# Mutating a minibinder against a DUF4440 protein

The target is a DUF4440 domain-containing protein from Maritimibacter.

Target sequence: MTSLDDTPAAESLWAEEENFWLEGPDFYRAHMVPDAVMDFPEPTGLLKGEQVLNALENAPRWDSVSFFDRDVEKLGNKARLTYRAEGKRDGVAAYVAKCESVYVKSAGDWLLTCHKQVPLER

Starting binder sequence: MTAEELIKKLKRLLRFFLGKDHNAMFALALIETFLQSKAKGISPEKTRFFKELFRRWIDEFERKERERQ

Predicted complex (target, then binder):
């Protein structure tokens, strides 16, 4: 594991990633590119742009999330985050997934362009 | 099938999984979003999107139902 996730810039990206798990569609609209692609577990599957917002409008959010095995790879104006997420919601067993997100820096802001979740449950 | 027929079938399946399965709550929220959108004048394209998702969720919960007995 690289130590890049300890820098101030990396922690800003991890805070933004956390908010995608905890916040609602207004956050998504403000922090993703208009044509962002999100590959959610089946049956939801691959959603693009407005489809993401439509699917999230009333979706329950996580009470808390923890990120493990965090890694950040930066190349130019792009950053790739990989991690294992544990999401918790009151009264339900924890959700565990291997995740990947790609951000692009645009006009001083990091915007999500791609996200993938693969559940680790058996 | 109409969106309403798909919702009726999906709700029937979901009653066995609510409170136990994260996906069940997600599917219920999707139904709520569709109904709110319909009340505001939903487009045909958006209707097709929701119908596609409802079909996918129905297939998934039918699969889970068969696995449970």
């Amino acid at each position: 594991m690289t130590s890049l996730d300890d820098t101030p810039a990396a922690e800003s990206l991890w805070a933004e990633e956390e908010n995608f798990w905890l916040e609602g569609p207004d956050f998504y609209r403000a922090h993703m590119v208009p044509d962002a692609v999100m590959d959610f577990p089946e049956p939801t599957g691959l959603l693009k742009g407005e489809q993401v917002l439509n699917a999230l409008e009333n979706a329950p959010r996580w009470d808390s999330v923890s990120f493990f095995d965090r890694d950040v790879e930066k190349l130019g104006n792009k950053a790739r985050l990989t991690y294992r997420a544990e999401g918790k919601r009151d009264g339900v067993a924890a959700y565990v997934a291997k995740c990947e997100s790609v951000y692009v820096k645009s006009a001083g802001d990091w915007l999500l362009t791609c996200h993938k979740q693969v559940p680790l449950e058996r | 099938m109409t969106a309403e027929e798909l919702i009726k079938k999906l709700k029937r399946l979901l009653r066995f999984f609510l409170g136990k399965d994260h996906n069940a709550m997600f599917a219920l929220a999707l139904i709520e979003t569709f109904l709110q959108s319909k009340a505001k004048g939903i487009s045909p394209e958006k209707t097709r999107f929701f119908k596609e998702l409802f079909r996918r969720w129905i297939d998934e919960f039918e699969r889970k139902e068969r696995e449970r007995q």

All structures and binding outcomes described here are computed predictions, not laboratory measurements.

1. The starting binder is the first parent, and it receives T33→N and Q36→Y in helix 2. Both original residues hydrogen-bond to target N58, and T33 also rests against target E57. This candidate is inferior by the score. It cannot be placed reliably on the target, perhaps because two partners of N58 change at once.

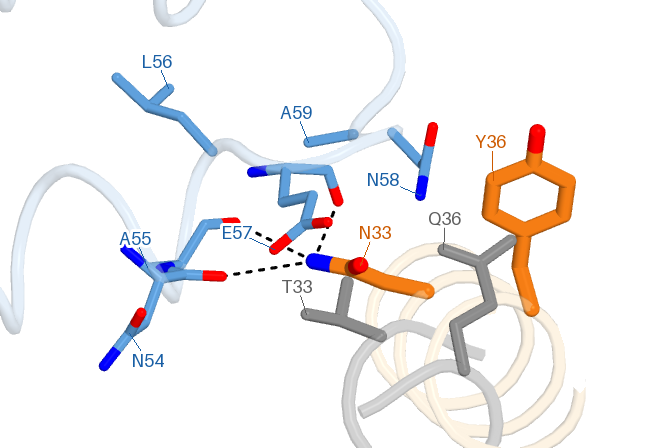
T33→N and Q36→Y beside target residues N54 to A59, with old side chains gray, new ones orange and the target's blue. These views use one predicted model apiece and draw its polar contacts as dashes; the text goes by what most predictions agree on, which may be fewer bonds.

2. L53→G and E60→K alter helix 3, where L53 grazes target T44 and E60 lies against target P43. By the score, the result is far inferior to the parent. No dependable binding mode emerges. Glycine may loosen the helix, and the charge reversal may add to the cost.

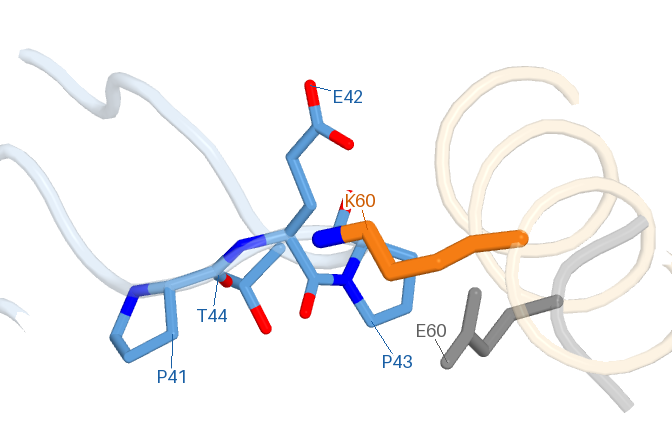
E60→K near target P41 to T44, overlaid on the parent's pose.

3. A29→L enlarges a side chain that sits against target N58, while E60→P replaces the glutamate beside target P43. The pair proves far inferior by the score, and its placement is uncertain. Proline lacks the backbone hydrogen-bond donor a helix needs, and leucine may crowd the target's loop, so either could be responsible.

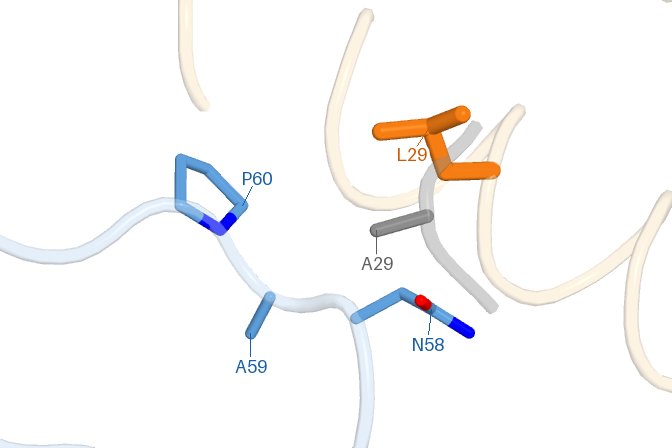
A29→L near target N58, A59 and P60, overlaid on the parent's pose.

4. K46→L and W57→V change helix 3 residues that contact target N54 and P43, respectively. This candidate is far inferior by the score. There is no trustworthy complex to inspect, but valine is short and a poor helix former, so it may fail to cover P43 as a ring can.

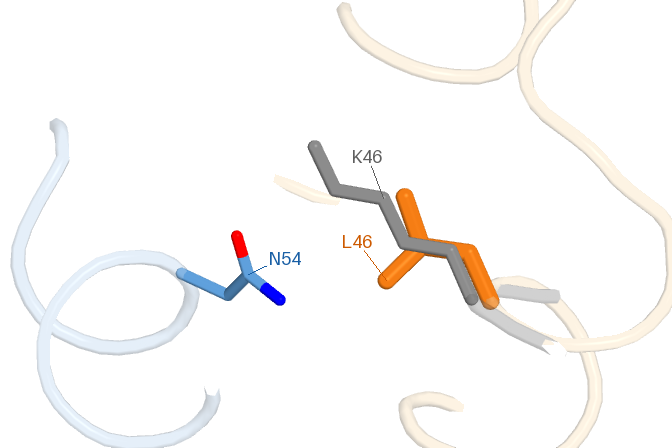
K46→L beside target N54, overlaid on the parent's pose.

5. E32→K reverses the charge of a helix 2 residue that only brushes target N58. The candidate is superior by the score and becomes the parent. K32 now packs against N58, and binder H22 gains packing with target R89. Lysine's longer chain probably reaches the loop more easily, and its charge may suit the neighborhood of target E57, although no salt bridge appears.

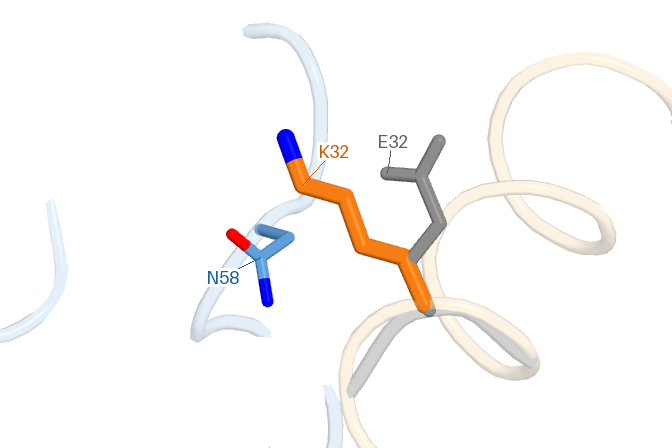
E32→K beside target N58.

6. A29→G removes the methyl group facing target N58, and E60→F replaces the acid lying on target P43. Superior by the score, this candidate carries both mutations forward. G29 hardly reaches N58, while F60 keeps the P43 contact. Aromatic rings pack well on proline, and glycine may leave the target's loop more room, but the two contributions cannot be separated.

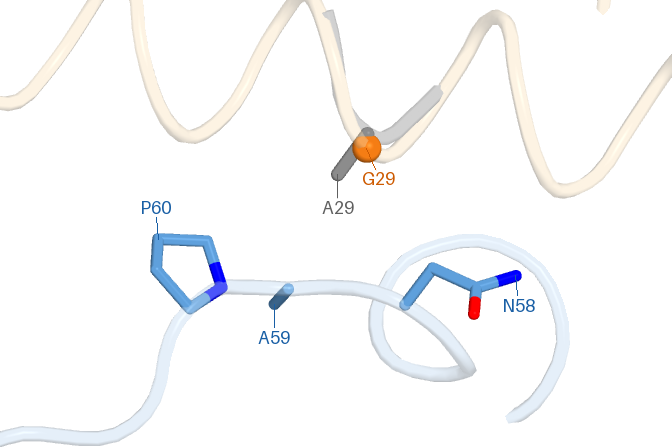
A29→G facing target N58, A59 and P60.

7. H22→Y is paired with G29→Q. In helix 2, H22 nestles among target W62, R89 and V92 and hydrogen-bonds to R89 and the backbone of target A93, while G29 skims target N58. The outcome is far inferior by the score. Y22 touches target P60 and W62 but makes neither hydrogen bond, and Q29 presses on target N58, A59 and P60. Binder F26 loses target A55. Lost bonds or crowding likely outweigh a new salt bridge between binder R63 and target E42.

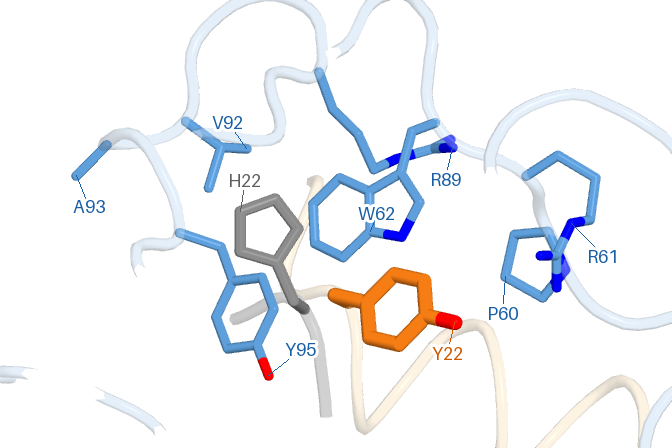
H22→Y among target P60, W62, R89, V92 and A93.

8. T33→R replaces the threonine that leans on target E57 and hydrogen-bonds to the side chain and backbone of target N58. This mutation alone makes the binder far inferior by the score. R33 bonds to the backbone of target A55 and lies along target N58 and A59, while binder H22 loses its hold on target W62 and R89. The long arginine seems to shift the binder, disturbing contacts three helical turns away.

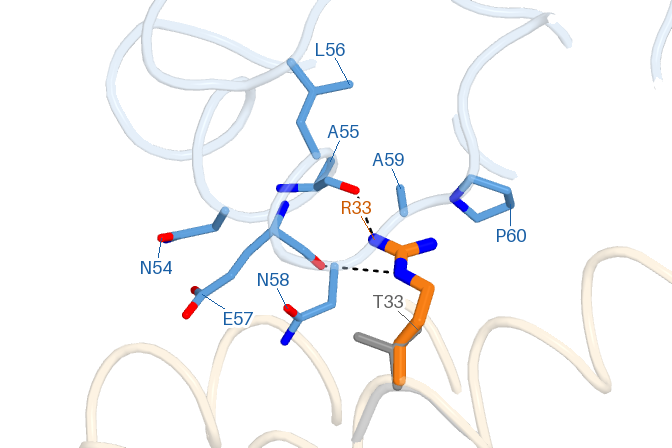
T33→R near target N54 to P60, with the parent overlaid on the new pose.

9. L30→R in helix 2 and F50→L in helix 3 alter hydrophobic residues resting on target A55 and N54, respectively. By the score, the candidate is far inferior. R30 hydrogen-bonds to the target backbone at A55 and E57, but L50 has no stable contact, and binder H22 loses target R89 and V92. Contacts gained by binder N23, F26 and T33 apparently do not compensate.

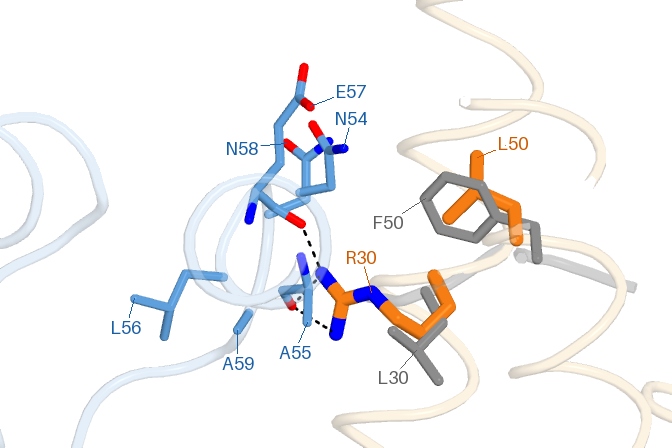
L30→R and F50→L beside target N54 to A59.

10. M25→R changes a helix 2 residue touching target P60 and R89. With it comes R56→P in helix 3, where the arginine contacts target P43 and hydrogen-bonds to the backbone of target T44. Together they are far inferior by the score, leaving the binding mode unresolved. Repulsion between binder R25 and target R89 is plausible, as is a helix distorted by proline.

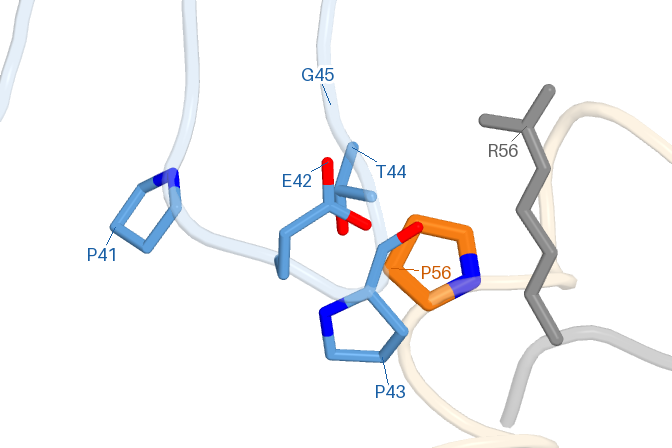
R56→P near target P41 to G45, overlaid on the parent's pose.

11. M25→D replaces the methionine against target P60 and R89, and W57→H replaces the tryptophan on target P43. This candidate is far superior by the score and takes over as parent. D25 keeps both contacts and adds a salt bridge to R89, while H57 still covers P43. Binder H22 and F26 gain target P60, and binder N23 reaches P43, although H22 gives up target V92 and A93. Charge pairing is an attractive explanation, but H57 may share the credit.

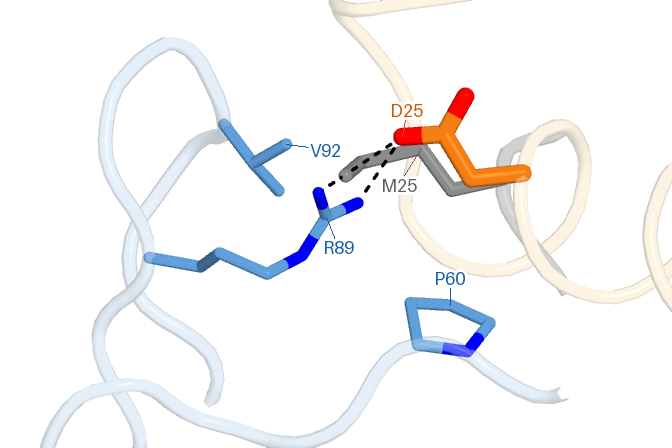
M25→D beside target P60, R89 and V92.

12. D25→W exchanges the aspartate paired with target R89, and F50→N exchanges the ring against target N54. The result is far inferior by the score. W25 lies on target R89 and V92 without a salt bridge, N50 makes no lasting contact, and binder H22 loses its hydrogen bond to R89. Bulk seems a poor substitute for charge here, though losing F50 may also matter.

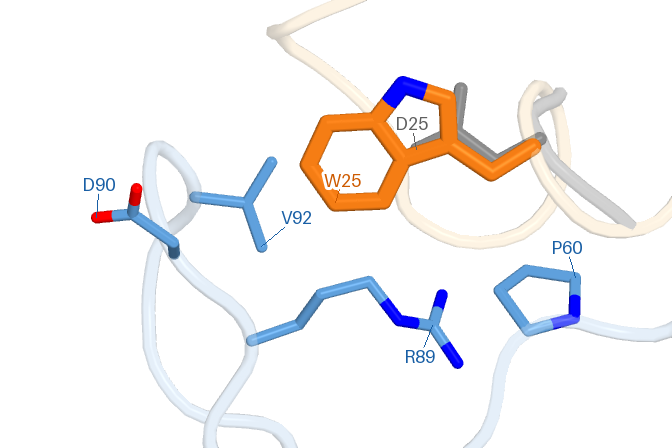
D25→W beside target P60, R89, D90 and V92.

13. G19→Q alters a binder loop residue in faint contact with target G91 and V92. F49→V alters a helix 3 residue spanning target L47, Q51 and N54. By the score, this pair is inferior. Q19 finds no steady partner, and V49 reaches only Q51. Binder K20 also comes close to the like-charged target R89, so both reduced packing and repulsion may contribute.

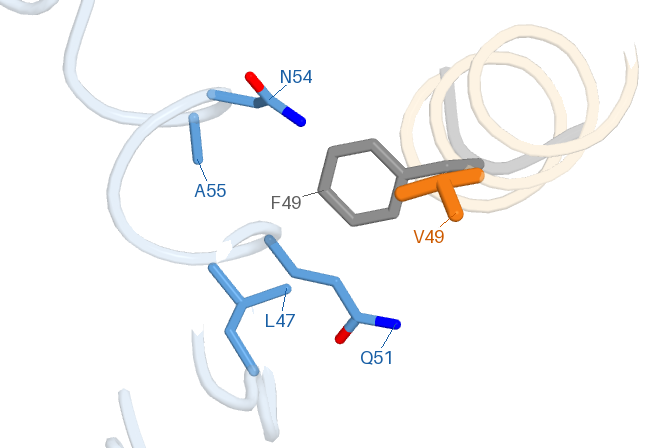
F49→V near target L47, Q51, N54 and A55.

14. D21→T changes a loop residue that lightly touches target R89 and V92, and H57→E changes the ring on target P43. The candidate is far inferior by the score, with no convincing placement. The new glutamate may cover P43 poorly or repel target E42, and D21 may have helped stabilize the start of helix 2.

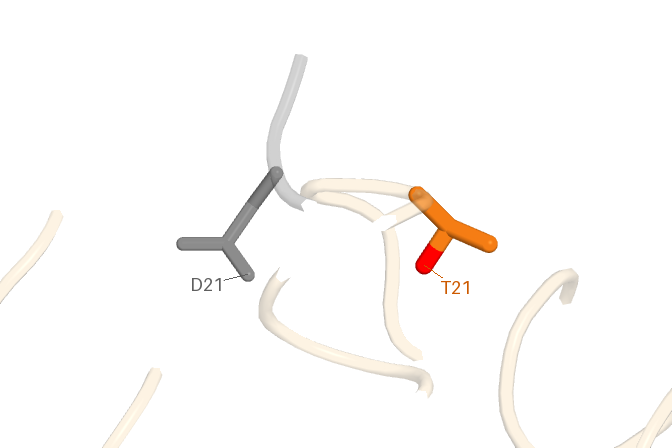
D21→T overlaid on the parent's pose, with no target residue close enough to draw.

15. G29→T adds a side chain where glycine just meets target N58, and K46→H replaces a lysine that packs against and hydrogen-bonds to target N54. Relative to the parent, this is far inferior by the score. T29 contacts target N58, A59 and P60, while H46 scarcely reaches N54. Binder H22 and F26 lose P60, and H22 loses its hydrogen bond to target R89, suggesting that threonine wedges helix 2 away.

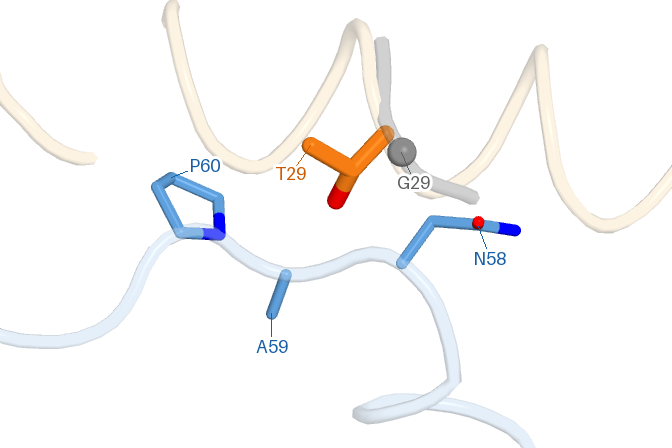
G29→T facing target N58, A59 and P60.

16. K46→I changes only the lysine bonded to target N54. The candidate is about level by the score, so the parent stays. I46 makes little contact with N54, and binder F49 loses that residue too. The lysine's hydrogen bond therefore seems dispensable, hinting that the accompanying mutations did most of the harm in candidates 4 and 15.

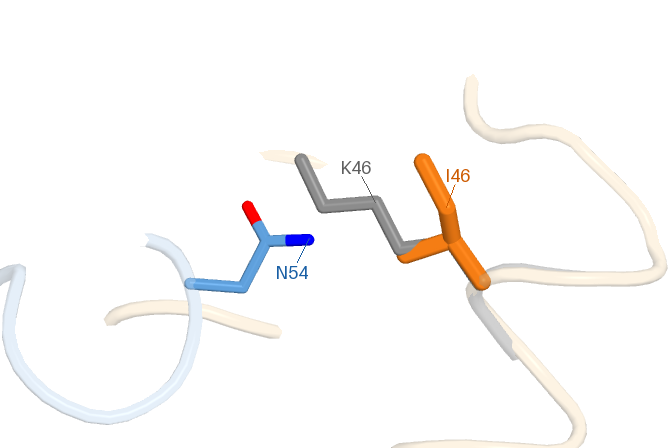
K46→I beside target N54.

17. K20→L alters a loop residue at the fringe of target G91, V92 and A93. R56→A shortens the arginine that lies on target P43 and bonds to the backbone of target T44. Far inferior by the score, this candidate has no well-defined position on the target. Loss of the arginine's contacts is the likelier cause, though neither mutation is tested alone.

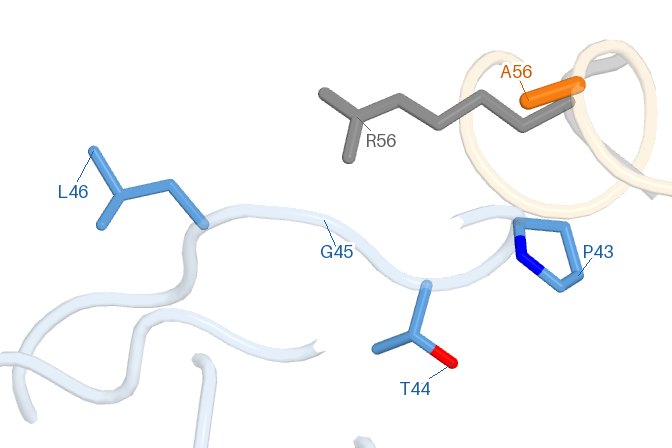
R56→A near target P43 to L46, overlaid on the parent's pose.

The best design overall is candidate 11, which is far superior to the start by the score and has a confidently predicted interface. It carries M25→D, A29→G, E32→K, W57→H and E60→F.

Final binder sequence: MTAEELIKKLKRLLRFFLGKDHNADFALGLIKTFLQSKAKGISPEKTRFFKELFRRHIDFFERKERERQ

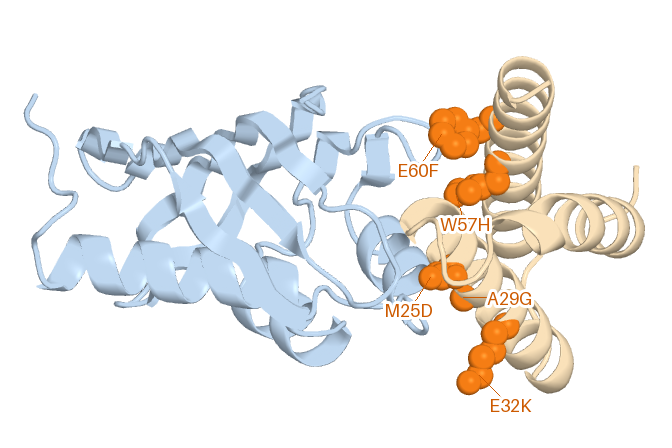
The final complex, with the target pale blue, the binder pale orange and side chains that differ from the start as orange spheres.

On binder helix 2, the predictions favor histidine at 22 and aspartate at 25, which meet target R89 with a hydrogen bond and a salt bridge. Hydrophobic F26 and L30 cover target A55, with F26 extending to target A59 and P60. Around target N58, the favored arrangement is a very small residue at binder position 29, lysine at 32, and hydrogen-bonding threonine and glutamine at 33 and 36.

On helix 3, the predictions favor rings at 57 and 60 against target P43, arginine at 56 to reach the backbone of target T44, and phenylalanines at 49 and 50 against the target helix bearing Q51 and N54. Binder R63 pairs with target E42, while position 46 tolerates isoleucine.

The predictions disfavor larger side chains at binder positions 22 and 29, arginine at 25, 30 or 33, and proline within helix 3. Most of these preferences are inferred from paired mutations, so the evidence is most direct for positions 32, 33 and 46, each of which is also changed alone.